# Changes to a minibinder against a GIY-YIG domain-containing protein

The target was a GIY-YIG domain-containing protein from the PVC group, possibly a single domain of it.

Target sequence: MYFVYILYCPETGLSYVGHTSHLILRYYEHRDGMSRWTRRMRSPFLVYWEHFESRSEAMRREKYFKHGCGFRVRGEIIQRFTVEWM

Starting binder sequence: MTKEERETLEFFKEFLKLISDFLKEYENASPESSESNAKHVLFLISNLEEFVENNFADVDPDSEYGKEVKFLEKKLEKLKDKFEEVAERHESQ

The predicted pose of the binder on its target:
Amino acid sequence: MYFVYILYCPETGLSYVGHTSHLILRYYEHRDGMSRWTRRMRSPFLVYWEHFESRSEAMRREKYFKHGCGFRVRGEIIQRFTVEWM
Amino acid sequence: MTKEERETLEFFKEFLKLISDFLKEYENASPESSESNAKHVLFLISNLEEFVENNFADVDPDSEYGKEVKFLEKKLEKLKDKFEEVAERHESQ
């Protein structure tokens, strides 16, 4: 299994998109500050994830969230999380 | 069981551990942070329930895979029961 995921930090307004083969382990690594970029997020929330059978599918979905219409969808996902769960 | 089925079960187990860890944080939360911790645990439970619904709806409950799924679903229900107990304790303080 491969995953795409979105992290969000309400305190900073920062978000991050990544892909991984080990979602739960990767999330713990982000929480522990073991990723240089997401360390700035302090208390990242895992606000979205999808799973795929192949890494290339996950990578394509990650690229989708980084550009164009996908970047707008990412913003909508984050907004929904904040409205419903914060 | 297939490789895919084993990976799916391992993910379910890992997600349950994640929820358990956040539930402990909620149990130990200060009054100032308890509402935020509660909402986070509920969000994670909601995510896992959606995963279960989408991935195990048509599994034969008498198969090896189906029995493992049922066992993990029971663990999820126990975590939900624990959440209610912790929520009641916070409410009473």

All structures and binding outcomes described here were computed from models of the complex rather than measured.

## Mutant 1: K to R at position 17 and F to Q at position 51

Changing K to R at position 17 and F to Q at position 51 was expected to weaken the complex greatly, so the starting sequence remained the working design. Binder position 17, in helix 1, only grazed target Y28 with either side chain. In helix 2, F51 had packed against target M1, W49 and H51, whereas Q51 reached only W49. Binder E7 also lost its hydrogen bond to the backbone of target M1, and binder F15 lost contact with target I24. Replacing an aromatic ring with a polar amide was the likelier cause, although the changes were not separated.

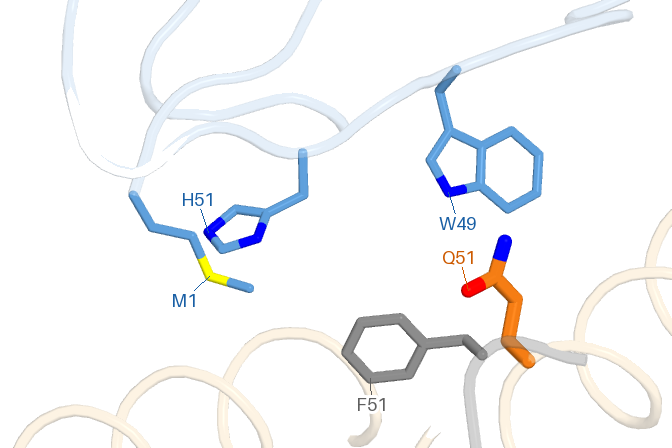
F to Q at binder position 51 beside target M1, W49 and H51, with the old side chain in gray, the new one in orange and target residues in blue. Dashes in these pictures mark polar contacts in a single prediction; a bond that most other predictions lack is treated as absent in the text.

## Mutant 2: F to H at position 11 and L to A at position 18

For predicted binding, F to H at position 11 with L to A at position 18 was severely detrimental, and the pair was discarded. Both positions lay in helix 1, where F11 had rested against target F3, L23, I24 and W49, and L18 against target I24, Y27 and Y28. The mutant could not be placed reliably on the target, so its contacts were unknown. Histidine is more polar than phenylalanine and alanine much shorter than leucine, so either or both may have undermined the hydrophobic packing.

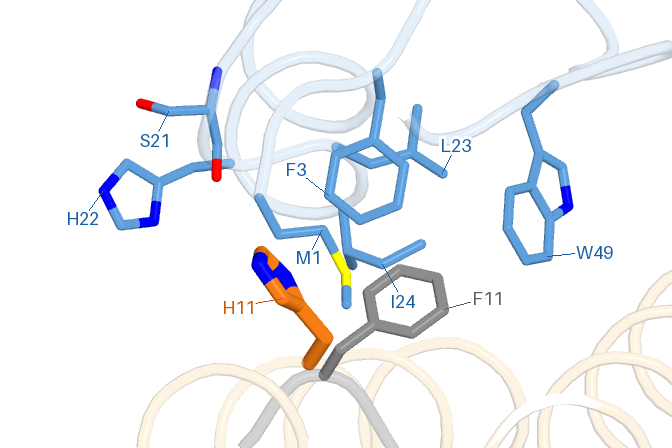
F to H at binder position 11, with target residues including F3, L23, I24 and W49.

## Mutant 3: K to A at position 39

Owing to the change of K to A at position 39, the modelled complex weakened, and the working design stayed as it was. In helix 2, K39 had lain against target W85 and M86 and hydrogen-bonded to the M86 backbone. Alanine touched both residues but could not form that bond. Nearby, binder S36 gained contact with target F45, and binder H40 bonded to the backbone of target L46. Farther away, binder E7 and F51 lost their contacts with target M1, as did binder F22 with target R31. The decline may have reflected this wider rearrangement rather than the lysine's bond alone.

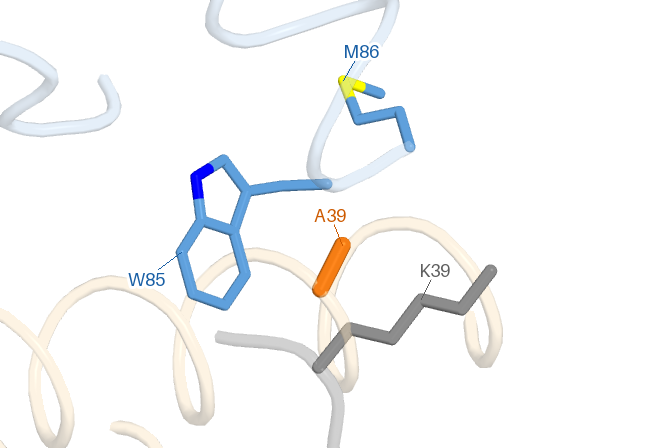
K to A at binder position 39, with target W85 and M86.

## Mutant 4: F to S at position 22

When F was changed to S at position 22, the predicted complex was weaker, and the change was rejected. F22, in helix 1, had packed against target Y27 and R31, while serine made no lasting contact. A phenyl ring offers a broad face to both tyrosine and arginine, and serine was probably too short to replace it.

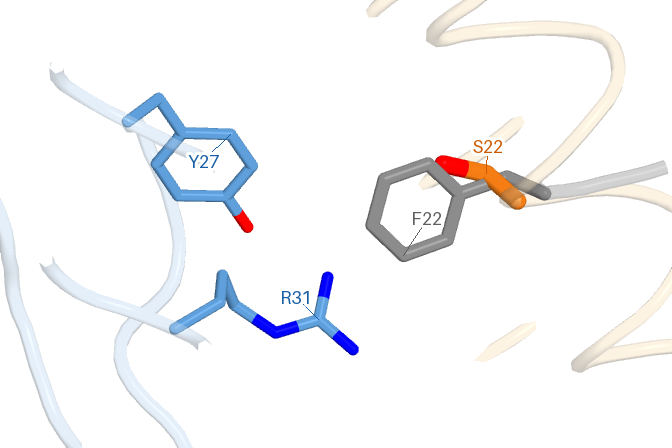
F to S at binder position 22, with target Y27 and R31.

## Mutant 5: F to L at position 15 and N to L at position 47

Compared with the working design, the mutant with F to L at position 15 and N to L at position 47 ranked lower for predicted binding and was not kept. In helix 1, L15 preserved the phenylalanine's contacts with target I24 and W49. In helix 2, L47 packed against target W49 but could not supply the hydrogen bond that asparagine had made to it. Binder F51 also lost contact with target M1 and W49. The missing bond, the smaller side chain at position 15, or both could have been responsible.

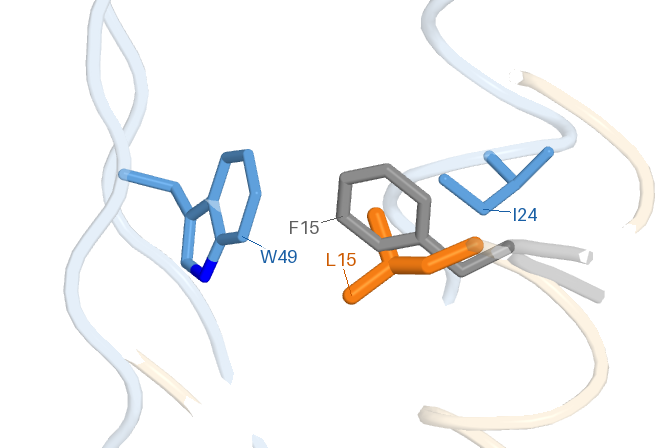
F to L at binder position 15, with target I24 and W49.

## Mutant 6: E to K at position 25

The mutant carrying E to K at position 25 was predicted to underperform the working design and was set aside. E25, in helix 1, had formed a salt bridge with target R31, whereas lysine had no stable target contact. Binder F22 also lost its packing on R31, although binder F11 gained contact with target M1. The charge reversal probably explained the result, as it replaced an attraction to the arginine with a like charge.

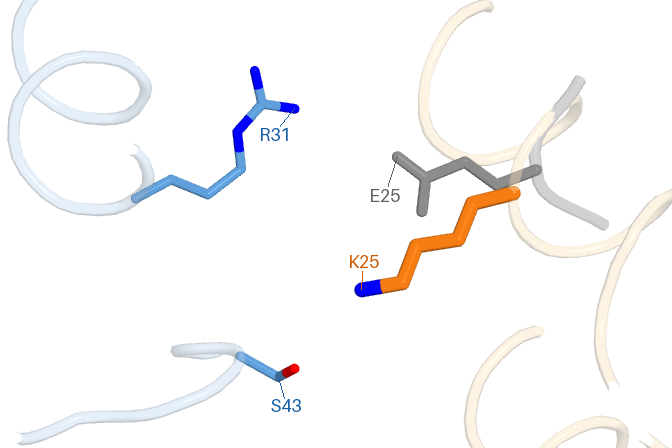
E to K at binder position 25, with target R31 and S43.

## Mutant 7: K to A at position 39 and N to S at position 47

Changing K to A at position 39 and N to S at position 47 was expected to strengthen the complex, and this mutant became the working design. A39 again touched target W85 and M86 without the backbone hydrogen bond. S47 kept the hydrogen bond to target W49 and also packed against it. Binder S36 and H40 gained the same contacts as in mutant 3, and binder F11 reached target M1.

This sequence differed from mutant 3 only at position 47, so serine was beneficial in the presence of A39. Its short side chain may have let helix 2 settle closer to W49 while preserving the bond that leucine could not make. Serine was not tested alongside K39, which left the contribution of A39 unresolved.

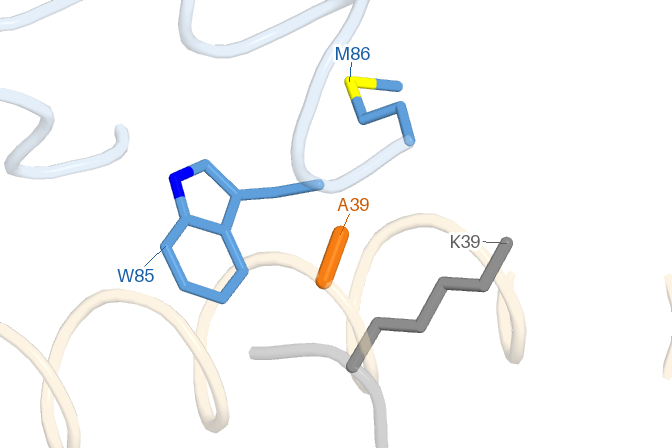
K to A at binder position 39, with target W85 and M86.

## Mutant 8: K to S at position 17 and S to A at position 36

For predicted binding, K to S at position 17 with S to A at position 36 was roughly neutral, and neither was adopted. Like lysine, S17 only brushed target Y28. In helix 2, A36 packed against target F45 as serine had. Neither the charge at position 17 nor the hydroxyl at position 36 appeared important.

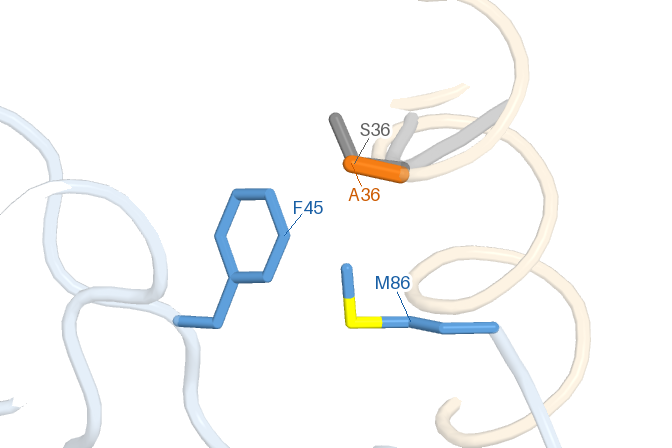
S to A at binder position 36, with target F45 and M86.

## Mutant 9: E to K at position 77

With E changed to K at position 77, the modelled complex stayed about as strong as before, and the working design was retained. This helix 3 position made no persistent target contact with either side chain. Unlike the same reversal at position 25, it broke no salt bridge to the target, which probably explained the tolerance.

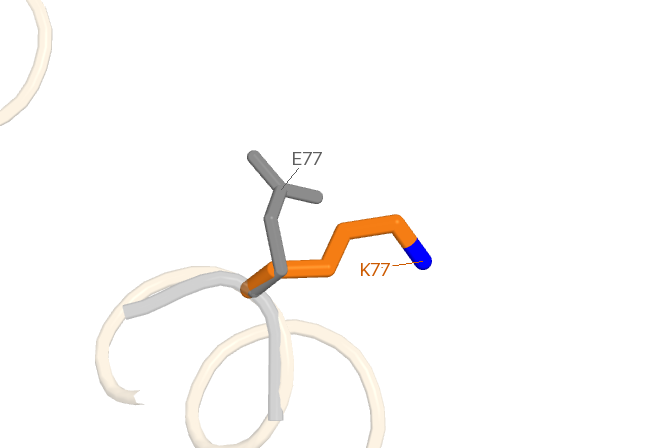
E to K at binder position 77, with no target residue near enough to be drawn.

## Mutant 10: E to D at position 14 and K to H at position 17

When E to D at position 14 and K to H at position 17 were introduced, predicted binding was little different, and the pair was not carried forward. In helix 1, the shorter D14 still touched target I24. H17 packed against target Y28, which lysine had only grazed, but this closer contact brought no evident benefit to the pair.

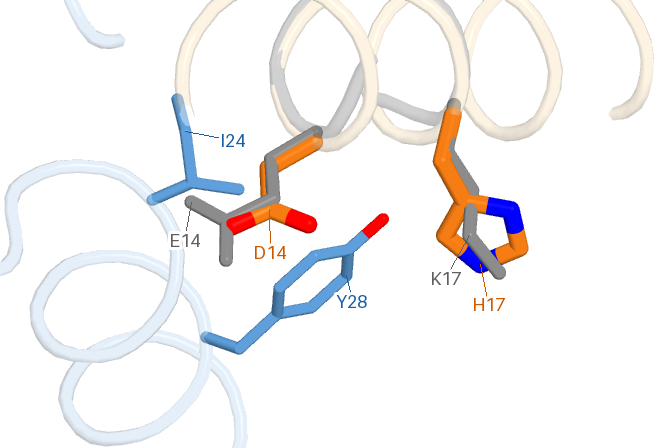
E to D at binder position 14 and K to H at position 17, with target I24 and Y28.

## Mutant 11: S to A at position 92

Against the working design, the mutant with S to A at position 92 ranked about equally for predicted binding and was not kept. The position lay at the end of helix 3, where neither residue engaged the target, so the hydroxyl presumably had little to contribute.

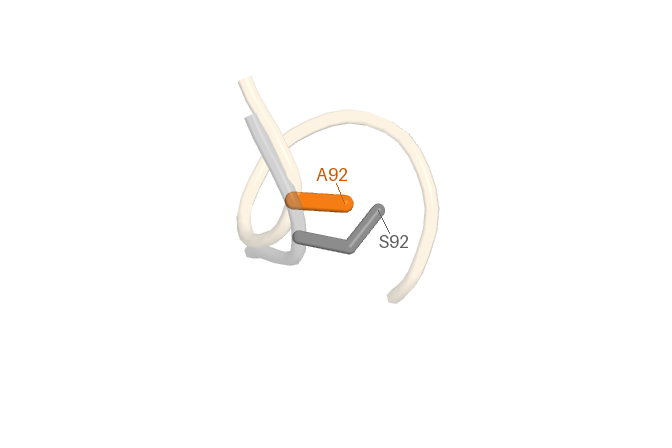
S to A at binder position 92, with no target residue near enough to be drawn.

## Mutant 12: L to G at position 42

The mutant carrying L to G at position 42 was predicted to outperform the working design and replaced it, with A39 and S47 retained. In helix 2, L42 had packed against target W85, whereas glycine scarcely reached it. Binder F11 also lost contact with target M1. These losses did not explain the gain, particularly as glycine usually destabilizes helices. Removing the side chain may have relieved crowding near W85, but this was conjecture.

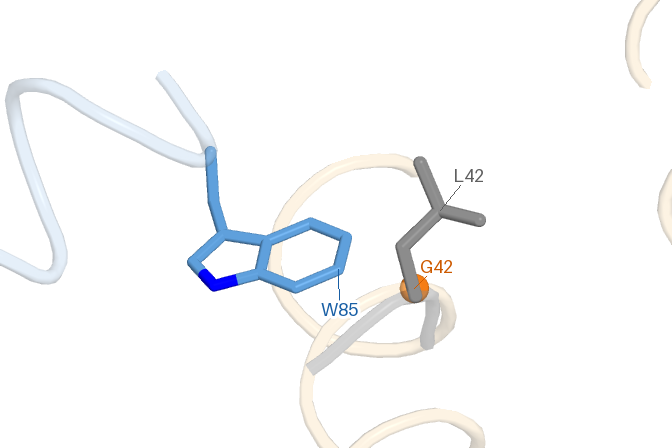
L to G at binder position 42, with target W85.

## Mutant 13: F to L at position 43

Changing F to L at position 43 was expected to weaken the complex, and phenylalanine was retained. From helix 2, F43 had spanned target L46, V47, F81 and W85. Leucine kept the last three but no longer reached L46. Binder A39 also lost contact with target M86, and binder S46 with target W85. Hydrophobicity alone thus seemed insufficient, and the larger ring probably filled this site better.

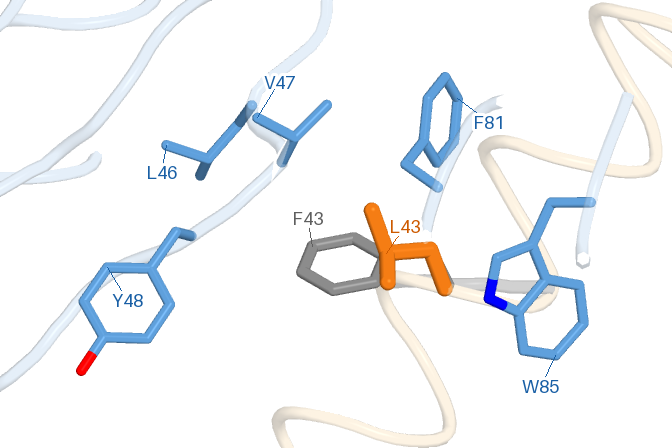
F to L at binder position 43, with target L46, V47, Y48, F81 and W85.

## Mutant 14: L to F at position 48

For predicted binding, L to F at position 48 was essentially neutral, and it was not adopted. L48, in helix 2, had only skimmed target W49. Phenylalanine packed against it, and binder F11 regained contact with target M1. The added contacts gave no clear advantage, perhaps because binder F11, F15, S47 and F51 already surrounded W49.

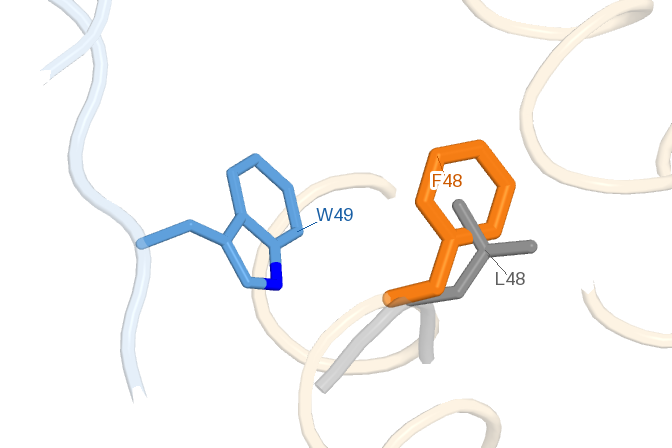
L to F at binder position 48, with target W49.

## Mutant 15: S to A at position 36

With S changed to A at position 36, the modelled complex held much as before, and the working design was unchanged. Both side chains packed against target F45. Tested alone here, the change agreed with mutant 8 and suggested that either small residue sufficed.

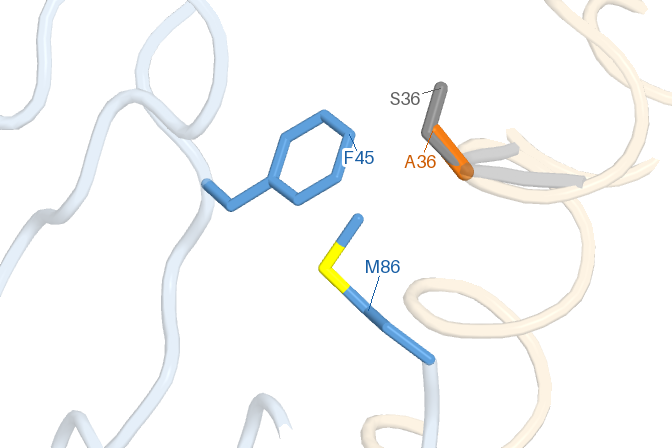
S to A at binder position 36, with target F45 and M86.

## Mutant 16: K to A at position 3 and S to K at position 33

When K to A at position 3 and S to K at position 33 were introduced, predicted binding was about the same, and neither was kept. These positions, in helices 1 and 2 respectively, made no sustained target contact before or after. Binder E7 gained packing and a hydrogen bond to the backbone of target M1, while binder E4 came close to the similarly charged target E53. These effects may have cancelled, or each may have been small.

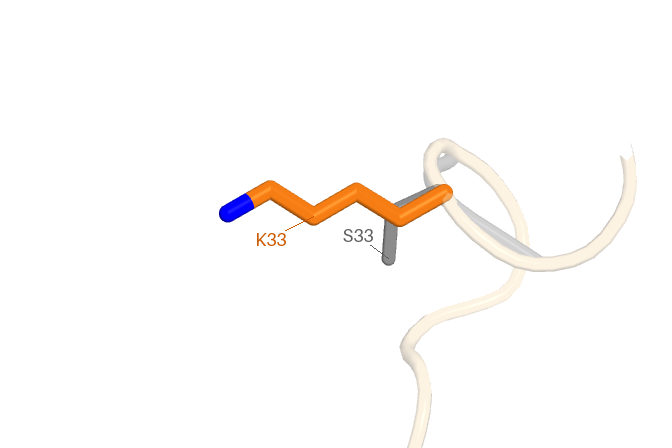
S to K at binder position 33, with no target residue near enough to be drawn.

## Mutant 17: F to L at position 15 and L to Y at position 18

Compared with the working design, the mutant with F to L at position 15 and L to Y at position 18 ranked far lower for predicted binding and was discarded. Y18 kept the leucine's contacts with target I24, Y27 and Y28, but L15 only grazed target I24 and W49, against which phenylalanine had packed. Binder F11 and E14 lost contact with I24, and binder L44 with target L46. Because L15 had preserved its packing in mutant 5, the bulkier tyrosine may have lifted helix 1 away from I24, although neither change was tested alone.

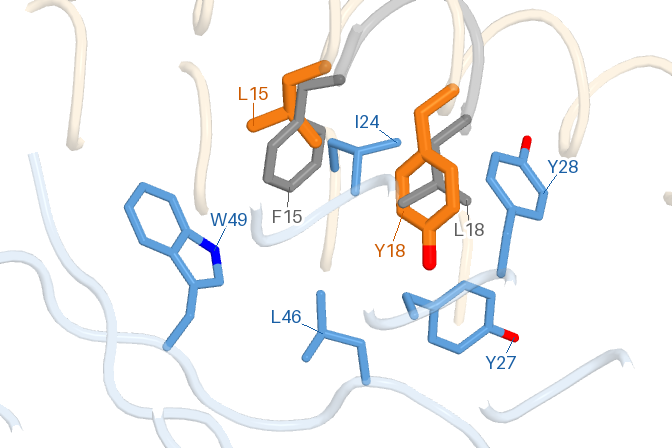
L to Y at binder position 18 and F to L at position 15, with target I24, Y27, Y28, L46 and W49.

## Final design

The best design overall was mutant 12, which carried K to A at position 39, L to G at position 42 and N to S at position 47. It was predicted to bind better than the starting design, and its interface was modelled with confidence.

Final binder sequence: MTKEERETLEFFKEFLKLISDFLKEYENASPESSESNAAHVGFLISSLEEFVENNFADVDPDSEYGKEVKFLEKKLEKLKDKFEEVAERHESQ

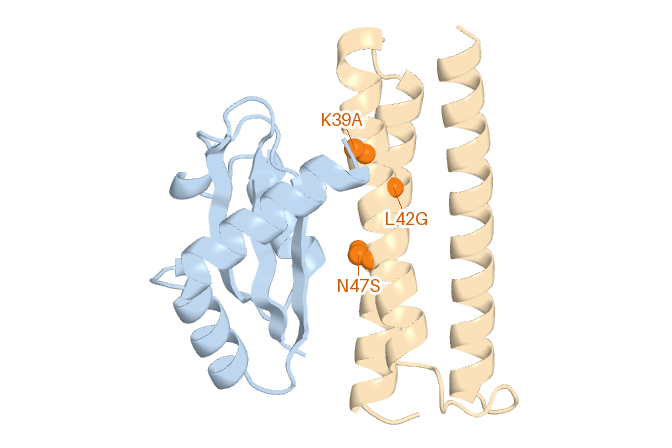
The whole final complex, with the target in pale blue, the binder in pale orange and side chains that differ from the start as orange spheres.

## What the predictions favored

The predictions favored a largely hydrophobic face built from two binder helices. In helix 1, F11, F15 and L18 together covered target I24 and the surrounding F3, L23, Y27, Y28 and W49. Every mutant altering them fared worse, although always with two changes at once. Single changes supported an aromatic residue at binder position 22 and an acidic one at position 25, both facing target R31. Binder D21 hydrogen-bonded to target Y28 but was never varied.

In helix 2, the predictions favored phenylalanine at position 43, against target L46, V47, F81 and W85, and probably at position 51, against target M1, W49 and H51. They preferred a small hydrogen-bonding residue at position 47 beside target W49, at least when paired with A39, and glycine over leucine at position 42 beside target W85. Binder position 36 accepted serine or alanine, and changes away from the interface made little difference.

The changes to avoid, on these predictions, were shrinking the interface phenylalanines or making them polar, placing a positive charge opposite target R31, and introducing A39 without S47. Moving far from the size of leucine at binder position 18 also appeared risky.